The target is 14 kDa phosphohistidine phosphatase: MADALSKVPDVDIDPEGVSKYIQVNLKVKGGNDHKVIVRGTKTAEYHNHIFQKVNPAMEALGLECNCLGGGKIDHNNTEKKLRVFGESTAYGKADHAVTVEKLKCVFKDYEITME

The starting nanobody, numbered sequentially rather than by an antibody scheme, is: QVQLVESGGGLVQAGGSLRLSCAASGRTSSLLAMGWFRQAPGKEREIVGAIYLKTGKTYYADSVRGRVTISRDYAQNTVYLQMNSLKPEDTAVYYCAASKNGFPEDGPSEDDFDYWGQGTQVTVSS

In silico complex, binder last:
Amino acid sequence: MADALSKVPDVDIDPEGVSKYIQVNLKVKGGNDHKVIVRGTKTAEYHNHIFQKVNPAMEALGLECNCLGGGKIDHNNTEKKLRVFGESTAYGKADHAVTVEKLKCVFKDYEITME
Amino acid sequence: QVQLVESGGGLVQAGGSLRLSCAASGRTSSLLAMGWFRQAPGKEREIVGAIYLKTGKTYYADSVRGRVTISRDYAQNTVYLQMNSLKPEDTAVYYCAASKNGFPEDGPSEDDFDYWGQGTQVTVSS
């Protein structure tokens, strides 16, 4: 159960472009272990489409999902910049500061900002 | 696994107001949105409006825009439909509905909703 949580990447976003993103709390079923993950894609029509893909995959690993909010990520791979902003109609505004900290762990040479 | 119970229907004079309530029970944590549909005699069921439960963002059909307000009590899993300036053509059975997945920006349809109430009659007399 704890091993399943560690196998899930903290961040999975598209390599370039402006994407919708969601911030999700993953919790081990029947336990107290949890972490926050970031998921984003530019192909989602709305934020719930991202959750619809993430939730079944996490359930298959014995993890419960709770969407904490959403927004957008502007990923400029050429200039090594990430901008986190906006909100989700369905889920509300994510705590973008948490997302920025997660992004810094993965994109170490980037300028990462939030609005 | 979700039950929806409407209340507040009845008879009202034209120009009057009425407030419908819909209480959700069961596995309500999976719900993203709730909405109201209506069906007048001899007509197809149509959207009235909908609300995202967490954010309070709303959609209203053009036929009722400006005359209705949808609100929610998130803690009690209850959604309200306040109807003002009622007309005889508002006479219908009003259905509460709930959605696990939400609905597109151009508006909800019946297919977006997974759970339905039994309906409550609203009759507007002239």

All structures and binding changes described here are computational predictions, not experimental observations.

## Candidate 1: P104N

The substitution P104N replaces a proline in the binder's CDR3 that grazes target residues E45 and Y46. Against the target, the variant is predicted to perform worse than the starting design, which is retained. It cannot be placed reliably on the target, and the proline's faint contacts do not explain the loss.

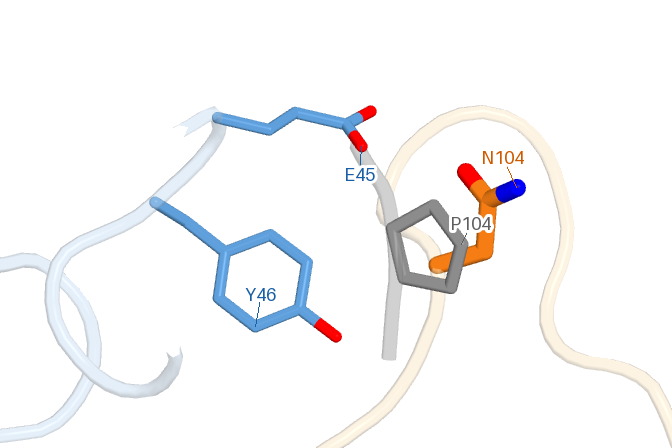
P104N overlaid on the earlier design's pose, with the old side chain in gray, the new one in orange and target residues E45 and Y46 in blue. Only one of the repeated predictions is pictured each time, with dashes for its possible hydrogen bonds; the text follows the consensus of the predictions, so the two can differ.

## Candidate 2: L32P

L32P alters a CDR1 leucine that rests against the target's N48 and Y91. In comparison to the starting design, the binder carrying L32P shows a gain in predicted affinity, and it becomes the best design so far.

P32 only brushes target Y91, but the pose shifts. Binder Y52 trades target T89 for Y91, binder T55 gains a hydrogen bond to the backbone of target A90, and the backbone of binder K100 bonds to target N55. The benefit probably comes from this resettling of the interface.

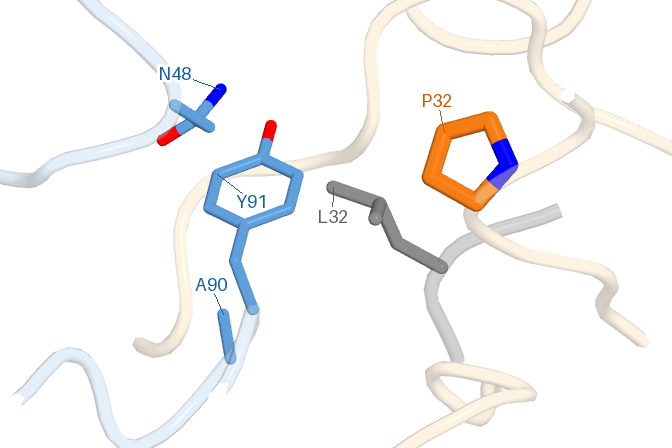
L32P with target residues N48, A90 and Y91.

## Candidate 3: F103N

F103N puts a small amide in place of a CDR3 phenylalanine that has only marginal contact with target N48. If it is applied, binding is expected to go down sharply, so F103 stays. No dependable pose emerges. The ring's contact with the target seems too slight to account for this, and it may instead support the shape of the loop.

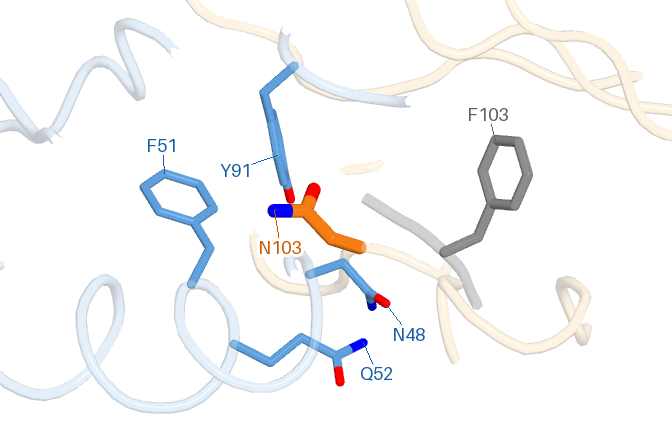
F103N overlaid on the earlier design's pose, with target residues N48, F51, Q52 and Y91.

## Candidate 4: Y52F

Y52F removes the hydroxyl from a CDR2 tyrosine lying against target A90 and Y91. The mutant is predicted to bind less avidly than the best design so far and is set aside. F52 keeps the contact with A90 but loses Y91, and binder D112 loses its hydrogen bond to target Q52. The hydroxyl may help seat the ring against this target loop.

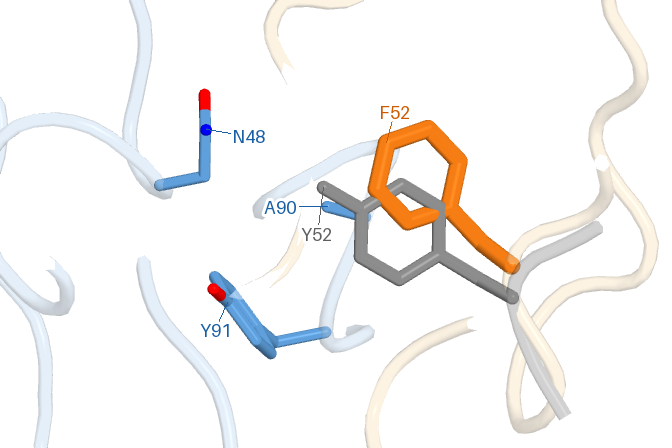
Y52F with target residues N48, A90 and Y91.

## Candidate 5: K54F

K54F replaces a CDR2 lysine that hydrogen-bonds to the backbone of target L68. The modelled variant performs far worse than the best design so far and is dropped. Its placement is uncertain. A likely reason is that lysine can reach a backbone carbonyl and donate a hydrogen bond, which a hydrocarbon side chain cannot do.

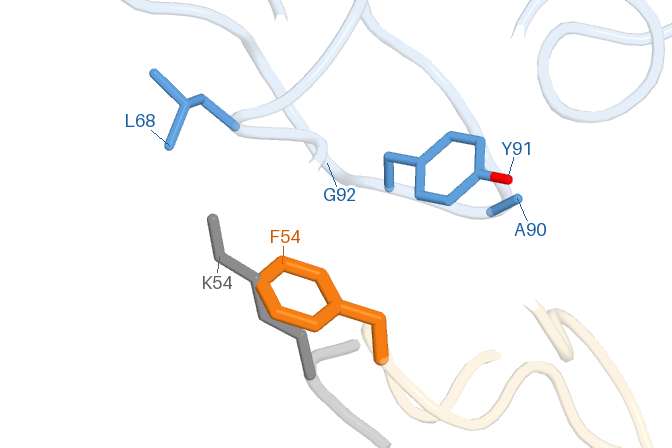
K54F with target residues L68, A90, Y91 and G92.

## Candidate 6: F103L

F103L exchanges the CDR3 ring that skims target N48 for an aliphatic side chain. Compared with the best design so far, this binder shows a large loss of computed affinity and is discarded. It has no reliable pose. Since leucine fares poorly, as asparagine does, the loop may need the size or flatness of phenylalanine beyond simple hydrophobicity.

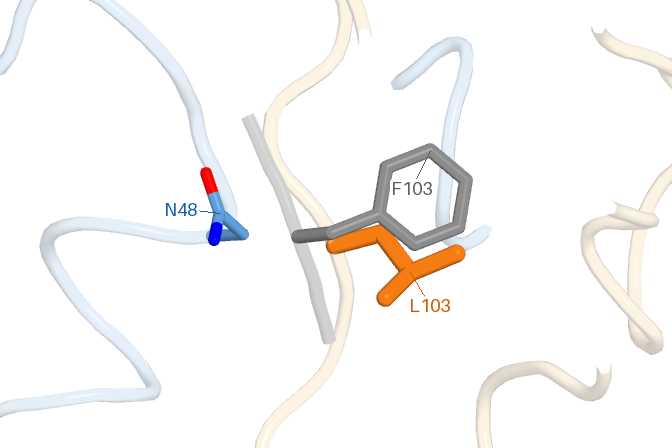
F103L with target residue N48.

## Candidate 7: K54L and F103H

K54L changes the lysine bonded to the backbone of target L68, while F103H changes the ring bordering target N48. If both are applied, predicted binding falls steeply, and neither is kept. The complex cannot be modelled with confidence. Leucine lacks the lysine's amine, and histidine is smaller and more polar than phenylalanine, so either or both could be responsible.

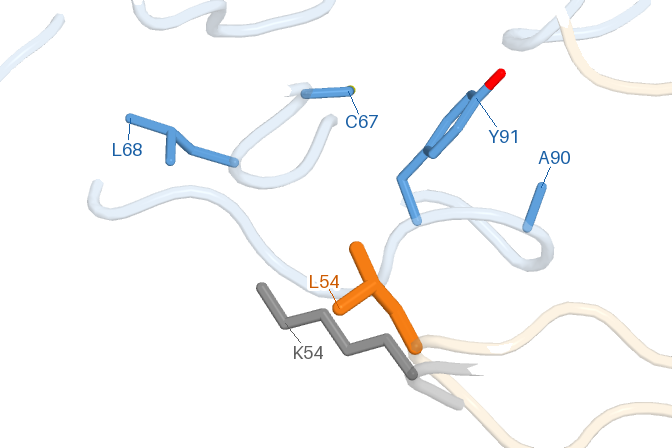
K54L with target residues C67, L68, A90 and Y91.

## Candidate 8: K57S and D112E

K57S shortens a CDR2 lysine in light contact with target T89, and D112E lengthens a CDR3 aspartate that hydrogen-bonds to target Q52. The double mutant is expected to bind more avidly than the best design so far, and both substitutions are carried forward.

S57 still only grazes T89, and E112 has no persistent target contact, but the backbone of binder N101 gains a hydrogen bond to target N48. The improvement may therefore be indirect, and it cannot be assigned to either substitution alone.

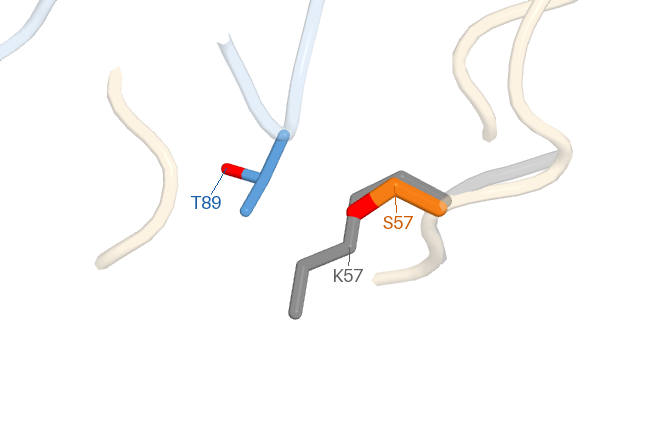
K57S with target residue T89.

## Candidate 9: N101I

N101I replaces a CDR3 asparagine that lies against target Q52, hydrogen-bonds to target N55, and bonds through its backbone to target N48 and Y91. The variant is predicted to perform better than the best design so far and takes its place.

I101 keeps the backbone bond to Y91 and settles against F51, Q52 and N55 on the target's helix. Binder K100 loses its backbone bond to target N55 and its salt bridge with target E59, while binder T55 loses packing against target A90. A compact hydrophobic side chain reaching F51 apparently outweighs these losses.

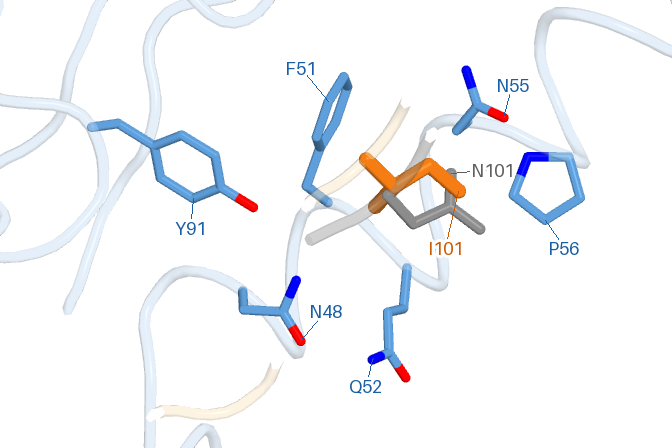
N101I with target residues N48, F51, Q52, N55, P56 and Y91.

## Candidate 10: P104N

P104N now acts on a design in which the proline lightly contacts target Y46, N48, H49 and Q52. Relative to the best design so far, the binder shows essentially no change in predicted affinity, and P104 remains.

N104 makes the same faint contacts. Binder E112 gains a hydrogen bond to target Q52, while binder T55 and G102 lose theirs to target A90 and N48, respectively. The contrast with candidate 1 suggests that this substitution's cost depends on the surrounding sequence.

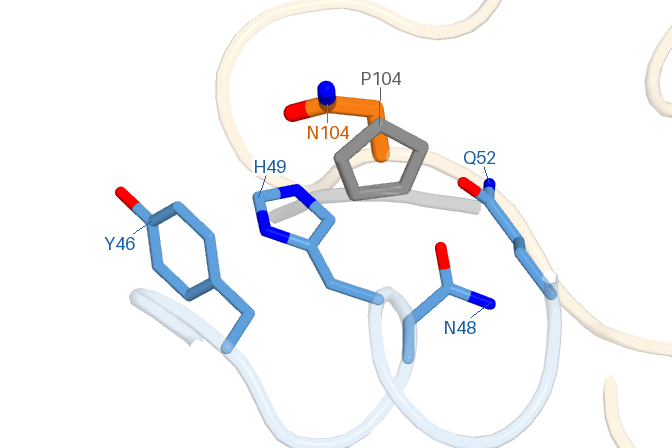
P104N with target residues Y46, N48, H49 and Q52.

## Candidate 11: P32K and D106P

P32K replaces the CDR1 proline, now seated against target Y91, and D106P replaces a CDR3 aspartate that both leans on and hydrogen-bonds to target Y46. With the pair applied, binding is expected to drop markedly, so neither is adopted. No trustworthy pose results. Lysine may fit poorly beside Y91, and proline removes the carboxylate while constraining the loop, but the two effects cannot be separated.

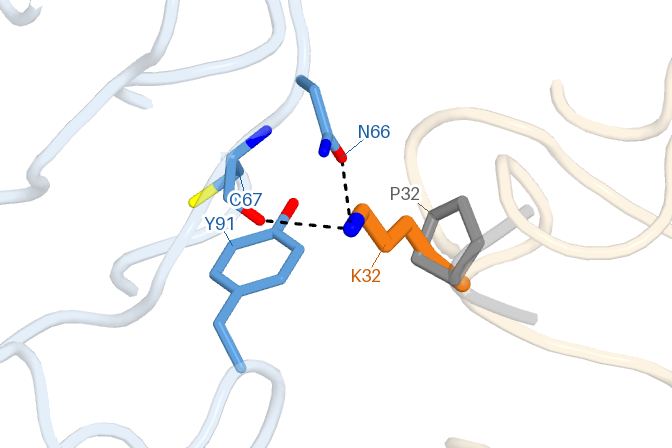
P32K with target residues N66, C67 and Y91.

## Candidate 12: T55M

T55M alters a CDR2 threonine that sits against target T89 and hydrogen-bonds to the backbone of T89 and A90. The mutant is predicted to bind far less avidly than the best design so far and is rejected. Its binding mode is unresolved. Methionine has no hydroxyl to make these bonds and is probably too long for so close an approach.

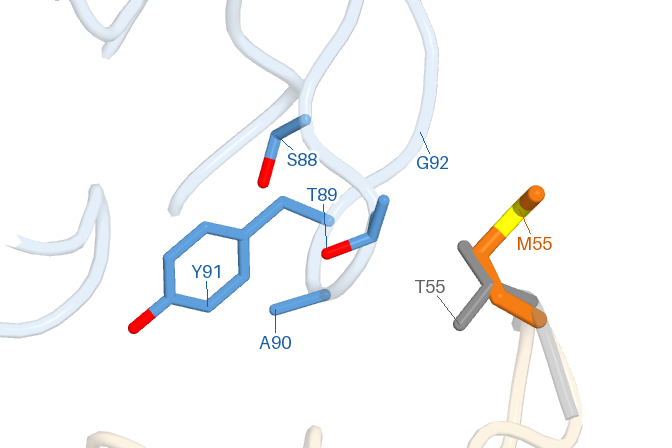
T55M with target residues S88, T89, A90, Y91 and G92.

## Candidate 13: S30G

S30G removes a CDR1 side chain resting on target N66. The modelled variant performs on par with the best design so far, which is left unchanged. Glycine retains only a trace of the contact, suggesting that it contributes little.

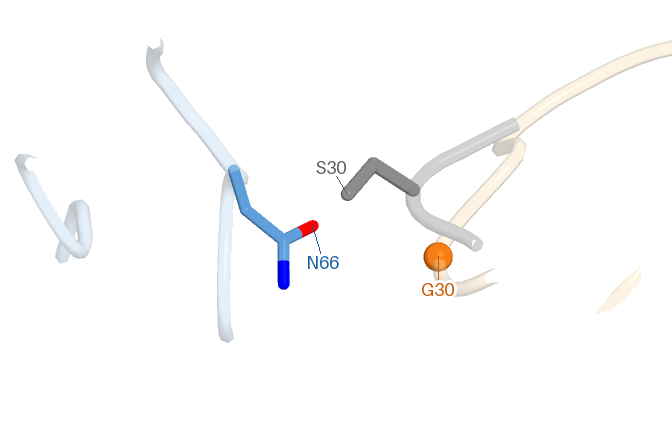
S30G with target residue N66.

## Candidate 14: S57R and I101Q

S57R enlarges the serine that brushes target T89, and I101Q places an amide where isoleucine meets target F51, Q52 and N55. In comparison to the best design so far, this binder shows a large loss of predicted affinity and is not retained.

R57 hydrogen-bonds to T89, and binder T55 gains packing against target A90. Q101 bonds through its backbone to target N48 and Y91 but loses the packing against the helix, and binder G102 loses its backbone bond to N48. The lost packing is a plausible cause, although the arginine may also contribute.

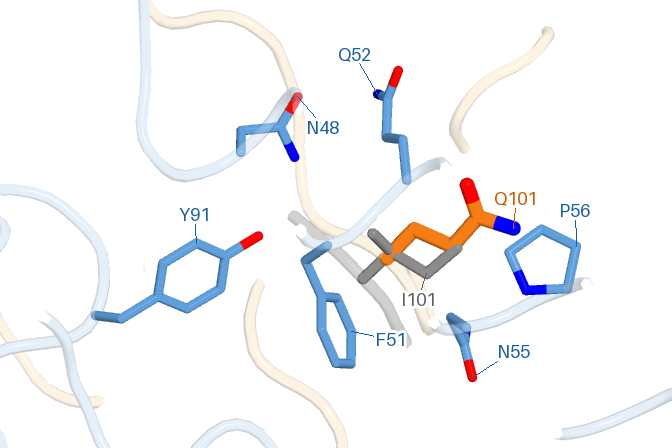
I101Q with target residues N48, F51, Q52, N55, P56 and Y91.

## Candidate 15: I101F

I101F puts an aromatic ring in place of the isoleucine lying against target F51, Q52 and N55. If it is applied, computed binding goes down greatly, so I101 stays.

F101 touches the same residues and keeps the backbone bond to target Y91. However, binder G102 loses its backbone bond to target N48, and binder T55 no longer rests on target T89. The bulkier ring may displace other parts of the interface, implying that shape matters as well as hydrophobicity.

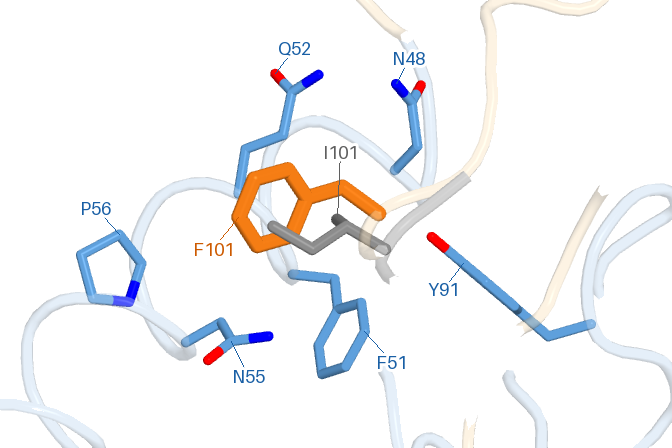
I101F with target residues N48, F51, Q52, N55, P56 and Y91.

## Candidate 16: E105F

E105F replaces a CDR3 glutamate that lies along target Y46 and hydrogen-bonds to target T89. The mutant is expected to bind much as the best design so far does, and E105 is kept. F105 spreads over target Y46, T89 and A90, while binder S57 takes over from T55 in packing against T89. Broader contact may offset the missing hydrogen bond.

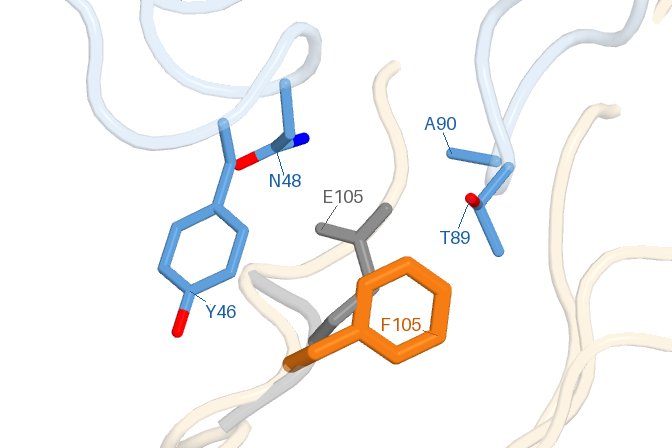
E105F with target residues Y46, N48, T89 and A90.

## The final design and the target's preferences

The best design overall is candidate 9, which carries L32P, K57S, N101I and D112E: QVQLVESGGGLVQAGGSLRLSCAASGRTSSLPAMGWFRQAPGKEREIVGAIYLKTGSTYYADSVRGRVTISRDYAQNTVYLQMNSLKPEDTAVYYCAASKIGFPEDGPSEDEFDYWGQGTQVTVSS

It is predicted to bind far better than the starting design, and its interface is modelled with confidence.

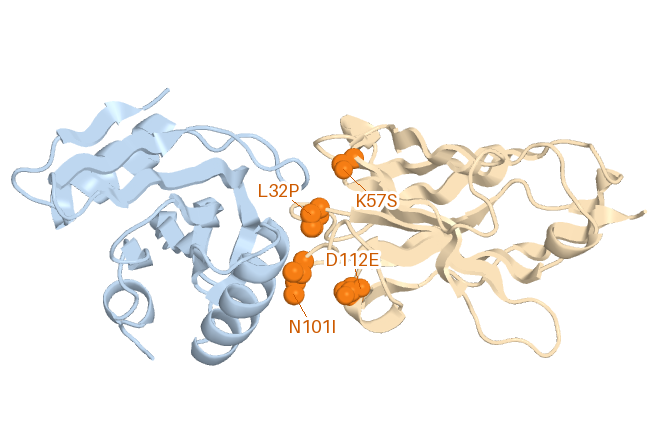
The final complex, with the target in pale blue, the binder in pale orange and the side chains that differ from the start as orange spheres.

The predictions favor a binder that engages both the target's helix from N48 to N55 and its loop from T89 to Y91. Against the helix, binder position 101 does best with a compact, branched hydrophobic side chain such as isoleucine, beside a backbone hydrogen bond from G102. Against the loop, they favor proline at binder position 32, tyrosine at 52 and the small, hydroxyl-bearing threonine at 55, with lysine at 54 reaching the target backbone at L68. They also favor keeping binder F103 despite its sparse contact. Binder S57 and E112 are supported only as a pair, and the bond from D106 to target Y46 is never tested alone.

The changes to avoid, by these predictions, are hydrophobic replacements for the hydrogen-bond donors at binder positions 52, 54 and 55, smaller residues at 103, and an aromatic ring or probably a polar amide at 101. Binder positions 30 and 105 tolerate the substitutions tried, as does 104 in the final sequence, but none of these brings a predicted gain.